# Tuning a minibinder against a DUF86 protein

A tryptophan next to a phenylalanine in a surface loop was the landmark of this site, which continued along neighboring helices bearing leucines and glutamates. The target was a DUF86 domain-containing protein from Candidatus Poseidoniales, and the binder was a helical protein of 94 residues.

Target sequence: MLSGGNMLSIYLGRLKNQLQLVEECLELLVEARKFIDDGSEDQGFWALSLKERDIFCNEARFILDSLKLHLIGKINQVEVTSKMSSLKIKAMRYDARHAMEEGQ

Starting binder: MENRRRRLRRARAAILLAILAQLFRRLAKLAVGLDVPPDPLKRFYLKFRAFWKRLRDSSSSSSSSFEELEAAEAQFEAAMKNRDPSSLSAFDLA

Modelled complex:
């Protein structure tokens, strides 16, 4: 079983990797939009209206932005928890040293 | 002139499909992650699936990008099935 510090580090790495994936999806969506046209001259391949393409891109962006904010929030939570754990360990080491000095 | 325009439209369509395949593959990887809420992924997946399958149905030729999209579809559905077995029926019904 991993220690609490190692488990937080692994979890943080997973969250950052997932955030990277969401950011890549957003970039790919921006690139995809550059190649969308009305398709009126080649309807066999572009059987979607401009309205349908616009709705898809906007809805996809909204969902991906929501996932991005969710992951950023979780990363911030884990980073705060990690700092608090580190401060608690430092406080315990300080207390142990001063207890030793009092005992002689 | 018309032949050149037709080739340009096909090239742009191929690039778009390659980009969509790359996007959908990443969506499938996100579905494996337990830290990403399943409902937003499922909503995006259903709309994205509807979008590219309409492109496939209107196409007279096969493309390696459609094979990639079908593979990513299988990966995404398998991942979501493992996270929430009840959501499998939603994919089958949609």
């Amino acid at each position: 079983m991993l220690s609490g510090g190692n488990m937080l580090s692994i979890y943080l790495g997973r969250l950052k990797n997932q955030l990277q994936l969401v950011e890549e999806c957003l970039e790919l969506l921006v690139e995809a939009r550059k190649f969308i046209d009305d398709g009126s001259e080649d309807q066999g391949f572009w059987a979607l209206s401009l309205k349908e393409r616009d709705i898809f891109c906007n809805e996809a962006r909204f969902i991906l932005d929501s996932l991005k904010l969710h992951l950023i929030g979780k990363i911030n939570q884990v980073e705060v928890t990690s700092k608090m754990s580190s401060l608690k360990i430092k406080a315990m080491r300080y207390d142990a040293r001063h207890a030793m000095e009092e005992g002689q | 002139m018309e032949n050149r325009r037709r080739r340009l439209r096909r090239a742009r369509a191929a690039i778009l499909l390659a980009i969509l395949a790359q996007l959908f593959r990443r969506l499938a990887k996100l579905a494996v992650g337990l830290d990403v809420p399943p409902d937003p992924l499922k909503r995006f997946y259903l709309k994205f699936r509807a979008f590219w399958k309409r492109l496939r149905d209107s196409s007279s030729s096969s493309s390696s990008s459609f094979e990639e999209l079908e593979a990513a579809e299988a990966q995404f559905e398998a991942a979501m099935k493992n996270r929430d077995p009840s959501s499998l029926s939603a994919f089958d019904l949609a």

All structures and binding changes here came from computational prediction, not experimental observation. Each step was made from, and compared with, the best design so far, called the baseline.

## Step 1: Ile19Asn+Arg26Asn+Lys29Glu+Leu30Tyr

Under these four mutations, predicted binding was much worse, and no reliable binding arrangement emerged. All four sat on the binder's first helix. Ile19 had rested against target Leu28, Ala32 and Phe35, Arg26 had formed a salt bridge with target Glu24, and Lys29 and Leu30 had covered target Leu21. Losing both nonpolar contact and a charge pair could explain the result.

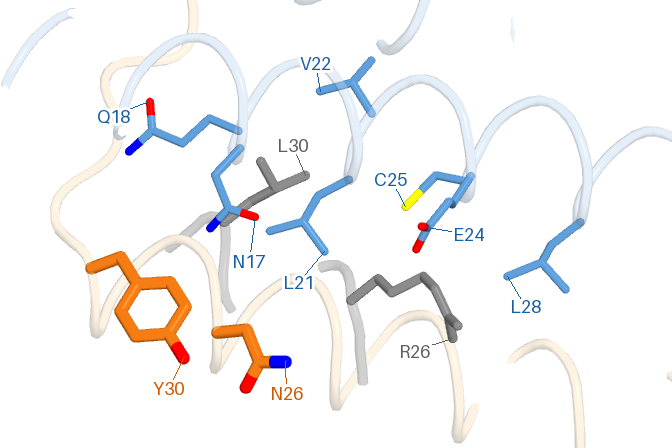
Leu30Tyr and Arg26Asn are overlaid on the earlier pose near target Leu21, Val22 and Glu24, with old side chains gray, new ones orange and target residues blue. Only one of the repeated predictions is pictured each time, with dashes for its possible hydrogen bonds; the text goes by what most predictions agree on, which may be fewer bonds.

## Step 2: Arg12Glu+Leu16Phe

The binding outlook for Arg12Glu+Leu16Phe was likely neutral, so the baseline stayed. Binder Glu12 still touched target Phe35 but brought a like charge near target Asp37. Binder Phe16 traded target Ile36 and Trp46 for Arg53 and Cys57. A new salt bridge from binder Arg9 to target Asp42 may have offset any repulsion.

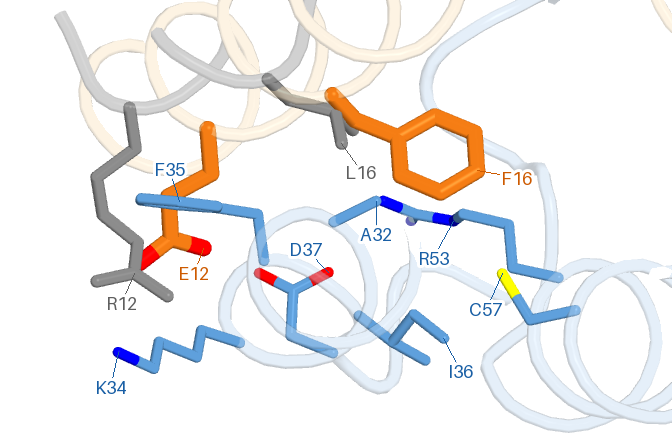
Leu16Phe and Arg12Glu are shown with target Ala32, Phe35, Asp37 and Arg53.

## Step 3: Lys29Phe+Phe44Val

Introduced into the binder, Lys29Phe+Phe44Val compromised the predicted affinity and was dropped. Phe29 lost lysine's contact with target Leu21. On the binder's second helix, Phe44 had covered target Ala60, Ile63 and Leu64, whereas Val44 met Phe56 and Ala60 in a shifted pose. Valine may have been too small for that nonpolar patch.

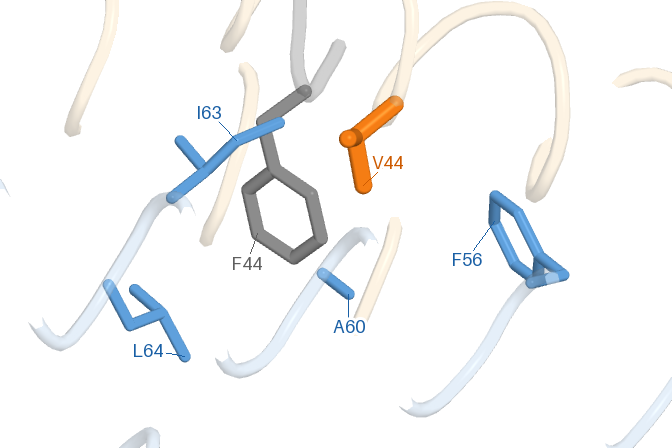
Phe44Val is shown with target Phe56, Ala60, Ile63 and Leu64.

## Step 4: Ile15Tyr+Arg26Asn+Leu30Ser+Leu55Met

With this set, modelled binding was far weaker, and the binder could not be placed reliably. Binder Ile15 and Leu55 had touched target Phe35 and Trp46, respectively. As in step 1, binder Arg26 and Leu30 were both replaced, making them suspects without isolating either.

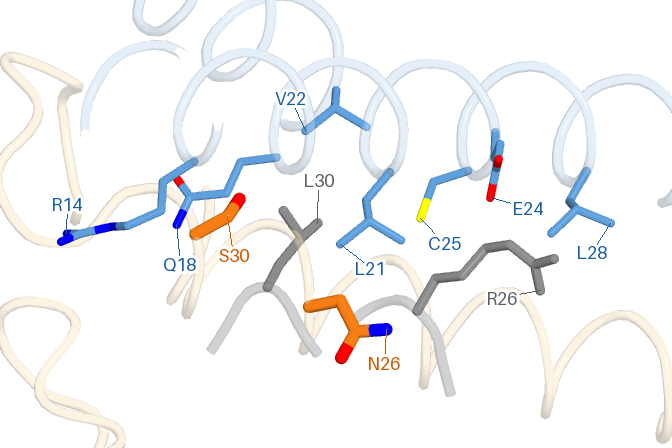
Leu30Ser and Arg26Asn are laid onto the earlier pose beside target Gln18, Leu21 and Glu24.

## Step 5: Gly33His+Pro37Leu

The outlook for Gly33His+Pro37Leu was likely negative, and the pair was discarded. In the loop after the binder's first helix, His33 reached target Gln18, which glycine had only grazed, but Leu37 lost proline's contact with target His70. Binder Asp35 also lost hydrogen bonds to target Tyr11 and His70. Replacing flexible glycine and rigid proline together may have reshaped the loop.

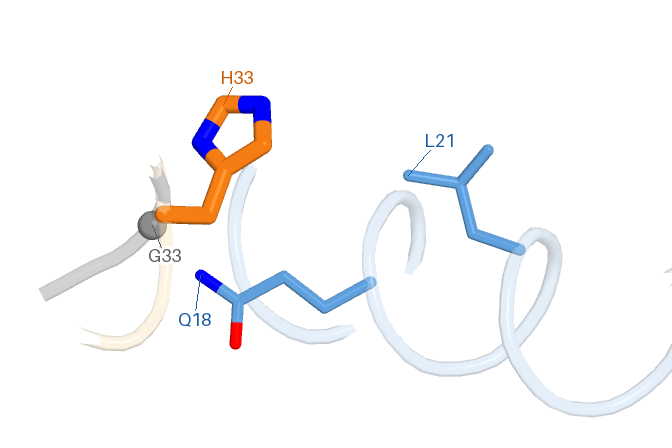
Gly33His is shown with target Gln18 and Leu21.

## Step 6: Lys47Val+Arg54Lys

On the binder's second helix, Lys47Val+Arg54Lys improved the predicted affinity and became the baseline. Val47 gave up a salt bridge to target Glu59 but gained contact with target Phe56. Lys54 stayed against target Leu48 and added a salt bridge to target Glu52. The binder thus exchanged one charge pair for another while adding nonpolar contact, a plausible source of the gain.

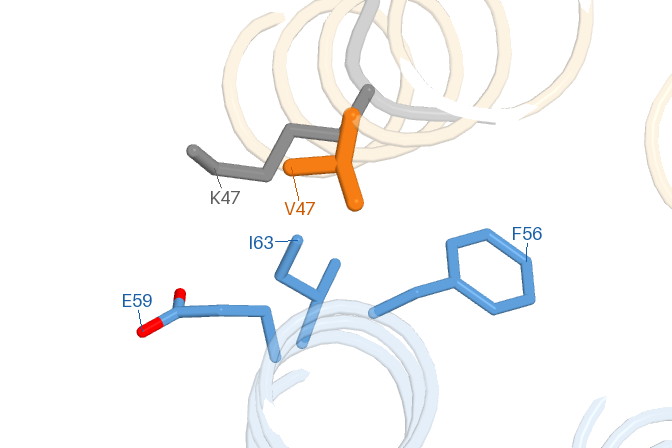
Lys47Val is shown with target Phe56, Glu59 and Ile63.

## Step 7: Ile19Phe+Leu30Tyr+Pro37Val+Lys54Leu

Under this combination, computed binding fell sharply, leaving no trustworthy pose. Binder Leu54 could not keep the new salt bridge to target Glu52. Rings at binder positions 19 and 30 may also have crowded the target helix, though their effects could not be separated.

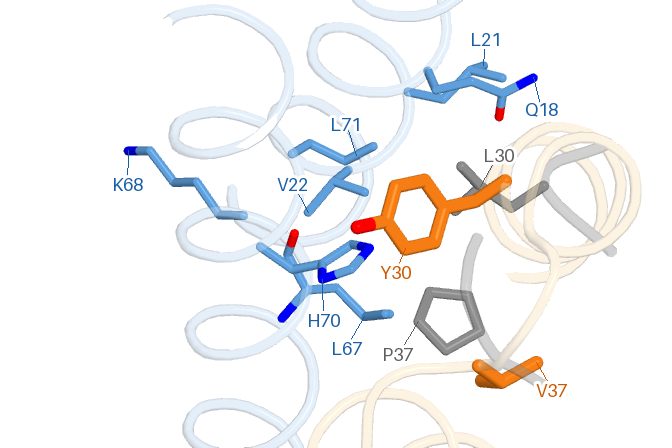
Leu30Tyr and Pro37Val are overlaid on the earlier pose near target Leu21, Val22, Leu67 and His70.

## Step 8: Arg26Asp+Arg43Phe+Phe48Tyr+Leu55Tyr

The binding forecast for this group was strongly negative, again without a dependable pose. Binder Asp26 would put an acid where arginine had paired with target Glu24, so repulsion was a reasonable suspect. The binder's two tyrosines would also bring polar hydroxyls toward target Phe56 and Trp46.

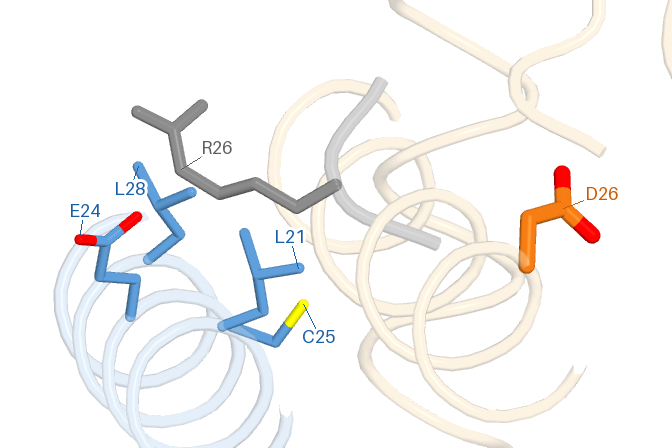
Arg26Asp is laid onto the earlier pose beside target Leu21, Glu24, Cys25 and Leu28.

## Step 9: Asn3Thr+Ala13Ile

Adding Asn3Thr+Ala13Ile conserved the predicted affinity, and neither was kept. Binder position 3 made no lasting target contact with either side chain. Binder Ile13 reached target Trp46 as well as Phe45, so the aromatic loop apparently had room for a larger neighbor without rewarding it.

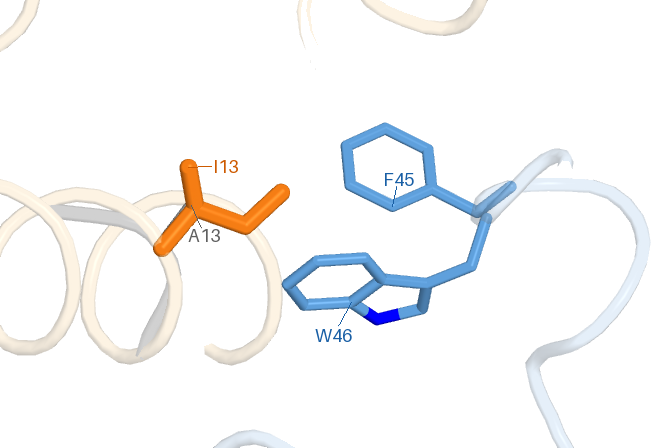
Ala13Ile is shown with target Phe45 and Trp46.

## Step 10: Ala13Ile+Leu23Ala

Under Ala13Ile+Leu23Ala, predicted binding was worse, and the baseline stood. Since Ala13Ile had just been tolerated, Leu23Ala was the likelier cause. Binder Ala23 still touched target Leu28 but offered less nonpolar bulk. Binder Leu27 also lost target Cys25, and the salt bridge from binder Lys54 to target Glu52 disappeared.

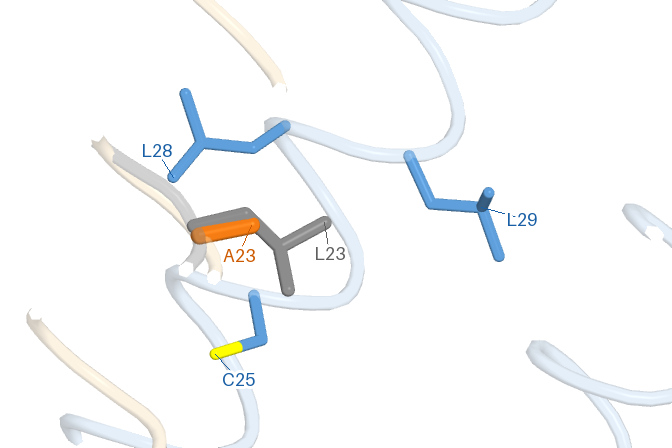
Leu23Ala is shown with target Cys25, Leu28 and Leu29.

## Step 11: Ile15Tyr+Leu30Asn

The outlook for Ile15Tyr+Leu30Asn was likely very negative, with no convincing placement of the binder. Binder Leu30 had nestled against target Gln18, Leu21 and Val22. Asparagine is similar in size but polar, and probably suited that largely greasy surface poorly, although Tyr15 could have contributed.

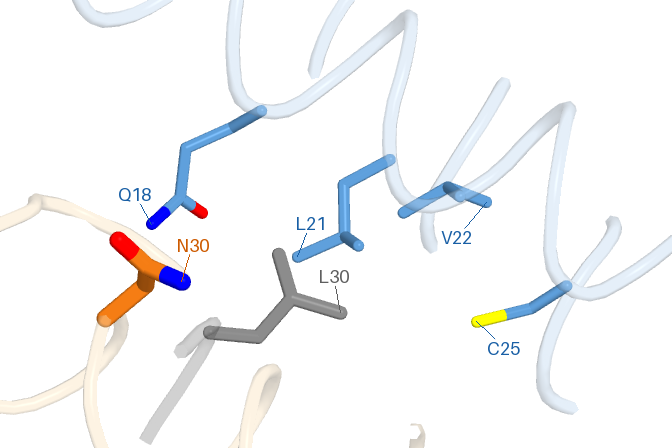
Leu30Asn is overlaid on the earlier pose near target Gln18, Leu21 and Val22.

## Step 12: Leu8Arg+Ala13Val+Leu20Phe+Gly33Ser

Introduced together, these mutations raised the predicted affinity, and all four entered the baseline. Binder Leu20 had only brushed target Ala32, but Phe20 lay against both Ala32 and Phe56. Binder Ser33 added a hydrogen bond to target Gln18. Binder Arg8 stayed off the interface, and Val13 kept alanine's contact with target Phe45. The new ring and hydrogen bond were the most plausible contributors, though neither was tested alone.

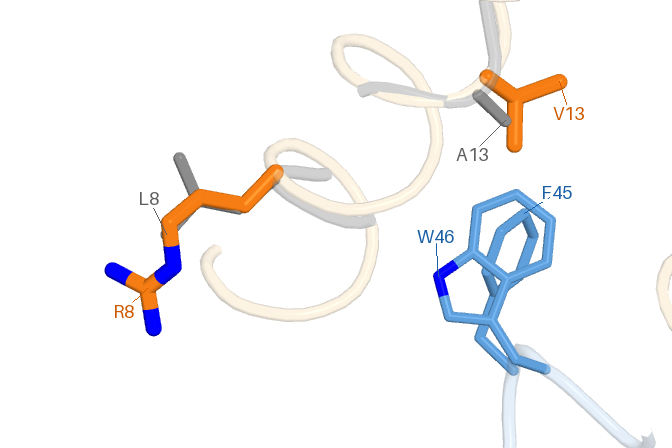
Ala13Val and Leu8Arg are shown with target Phe45 and Trp46.

## Step 13: Pro40Ala+Phe91Ile

With Pro40Ala+Phe91Ile, modelled binding was essentially unaffected, and the baseline stayed. Binder Ala40 lost proline's contact with target Leu67 and only skimmed Ile63, while binder position 91 remained off the interface. New contacts from binder Asp35, including a hydrogen bond to target Tyr11, may have compensated.

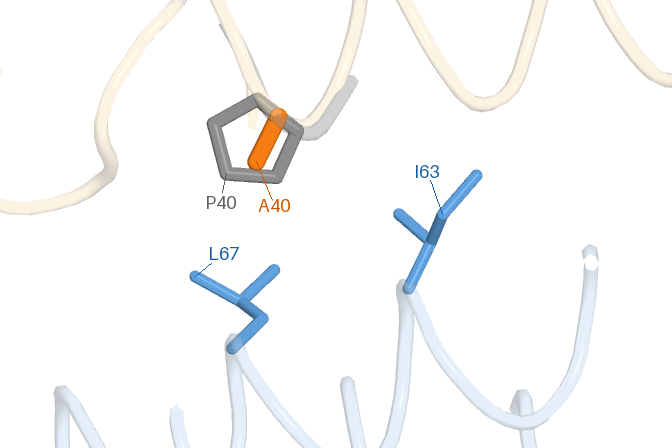
Pro40Ala is shown with target Ile63 and Leu67.

## Step 14: Arg12Asn+Ile19Thr+Pro37His+Arg43His

The binding outlook here was likely neutral, and nothing was carried forward. Binder Asn12 replaced a salt bridge to target Asp38 with a hydrogen bond. Binder Thr19, branched like isoleucine, kept target Leu28, Glu31 and Ala32 but lost Phe35. Binder His37 left the interface, while His43 stayed against target Ile63. New hydrogen bonds from the binder loop's backbone to target Gln18 perhaps balanced the losses.

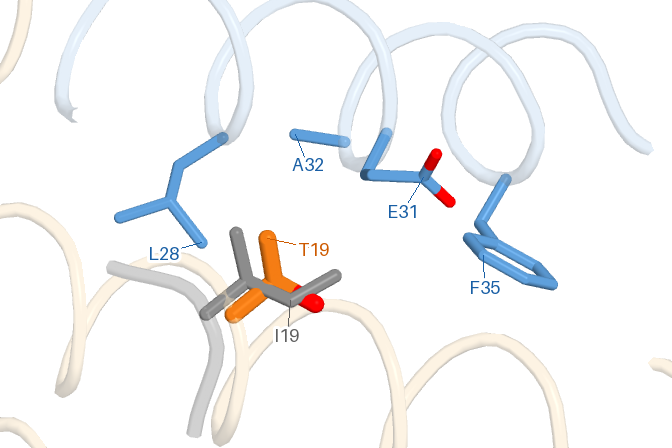
Ile19Thr is shown with target Leu28, Glu31, Ala32 and Phe35.

## Step 15: Arg12Lys+Pro40Ile

Placed in the binder, Arg12Lys+Pro40Ile left the expected affinity about the same and was not adopted. Lys12 preserved the salt bridge to target Asp38, and Ile40 preserved the contact with target Leu67, consistent with like-for-like chemistry.

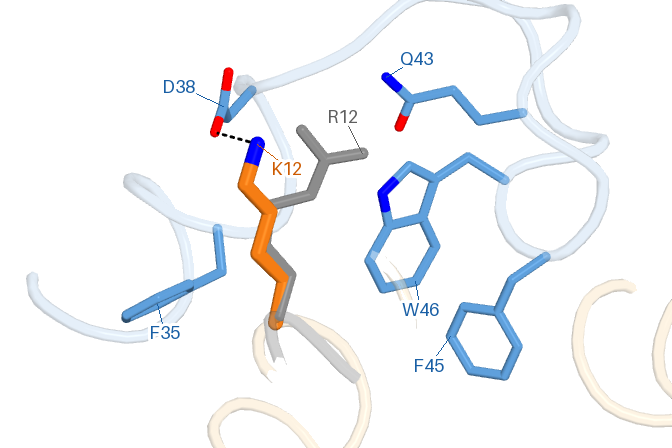
Arg12Lys is shown with target Phe35 and Asp38.

## Step 16: Val13Tyr+Leu16Met+Leu30Ala+Phe44Val

Under these mutations, predicted binding was far worse. Binder Tyr13, Met16 and Val44 kept their predecessors' partners, but Ala30 lost target Val22 and scarcely reached Gln18 and Leu21. Binder Ser33 also lost its hydrogen bond to target Gln18. Shrinking Leu30 was the clearest suspect, although Phe44Val had also featured in the decline at step 3.

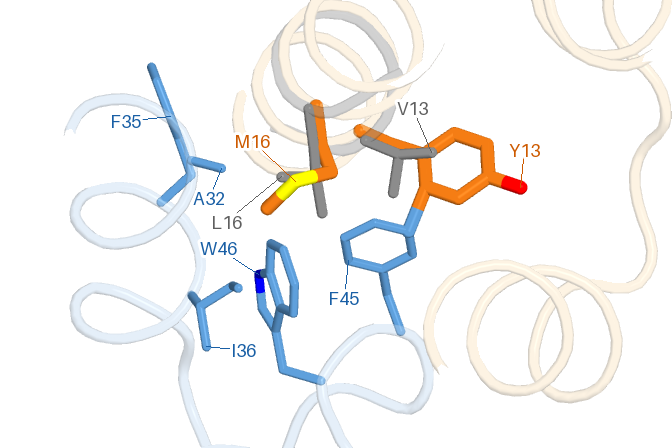
Leu16Met and Val13Tyr are shown with target Ala32, Ile36, Phe45 and Trp46.

## Step 17: Arg12Tyr+Ile15Tyr+Leu30Phe+Asp35Val

The forecast for this set was likely negative, so it was set aside. Binder Tyr12 spread onto target Phe45 and Trp46, Tyr15 hydrogen-bonded to target Glu31, and Phe30 kept leucine's partners. However, salt bridges from binder Arg12 to target Asp38 and binder Asp35 to target Arg14 were lost, perhaps outweighing the added contact. Tyr15 fitted into a pose here, which pointed toward the polar replacements of Leu30 in steps 4 and 11.

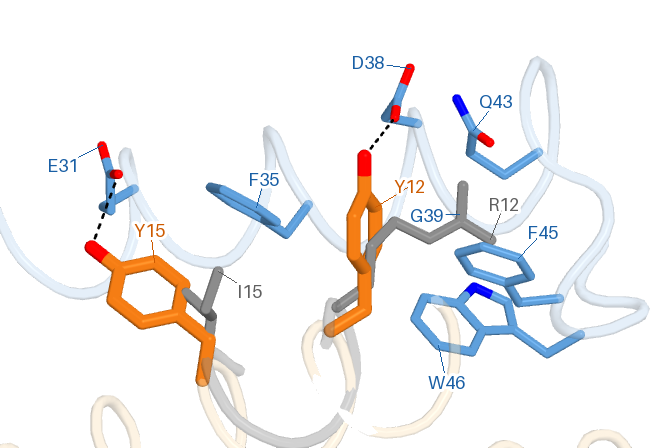
Arg12Tyr and Ile15Tyr are shown with target Glu31, Phe35, Asp38, Phe45 and Trp46.

## Step 18: Val13Ile+Val47Ala+Phe48Leu+Ala50Pro

Introduced into the baseline, these mutations lowered the predicted affinity and were dropped. Binder Ala47 lost target Phe56, although Leu48 still reached it and Ile13 stayed on target Phe45. Binder Pro50 made no stable contact, but proline lacks the backbone hydrogen a helix needs and may have distorted the second helix.

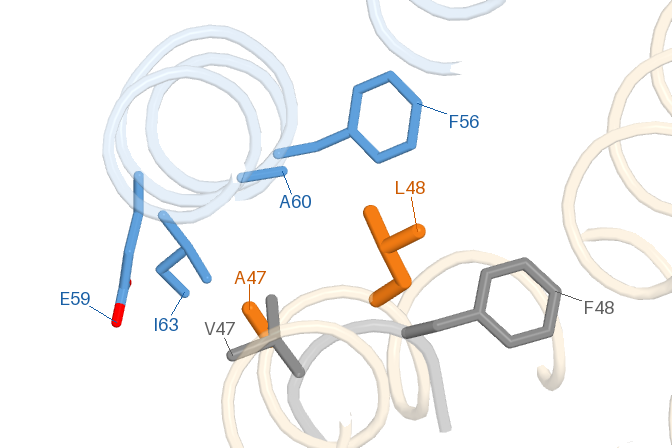
Phe48Leu and Val47Ala are shown with target Phe56, Ala60 and Ile63.

## What this target wants from a binder

The best design came from step 12 and carried Leu8Arg+Ala13Val+Leu20Phe+Gly33Ser+Lys47Val+Arg54Lys. It was predicted to bind far better than the start, through a confidently modelled interface.

Final binder: MENRRRRRRRARVAILLAIFAQLFRRLAKLAVSLDVPPDPLKRFYLVFRAFWKKLRDSSSSSSSSFEELEAAEAQFEAAMKNRDPSSLSAFDLA

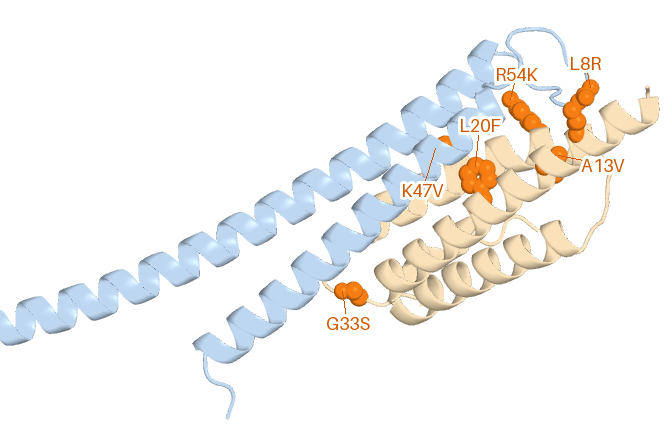
The final complex shows the target in pale blue, the binder in pale orange and side chains that differ from the start as orange spheres.

The predictions favored two binder helices presenting a nonpolar face. On the first, Leu16, Ile19, Leu23 and Leu30 followed the target from Trp46 and Phe35 to Leu21 and Val22. On the second, Phe44 covered target Ala60 and Leu64. Target Phe56 seemed to reward enclosure by binder Phe20, Val47, Phe48 and Phe51.

Around that face, the predictions favored complementary polar groups: binder Arg26 and Lys54 opposite target Glu24 and Glu52, Asp35 opposite target Arg14, and Ser33 beside target Gln18. Binder positions 12, 13 and 40 appeared more forgiving.

The changes to avoid were inferred mostly from combined mutations. The predictions disfavored shrinking binder Leu23 or Phe44, putting proline within the second helix, and removing the positive charge of Arg26. Above all they favored keeping binder Leu30, since every variant replacing it fared worse, and far worse when the replacement was small or polar.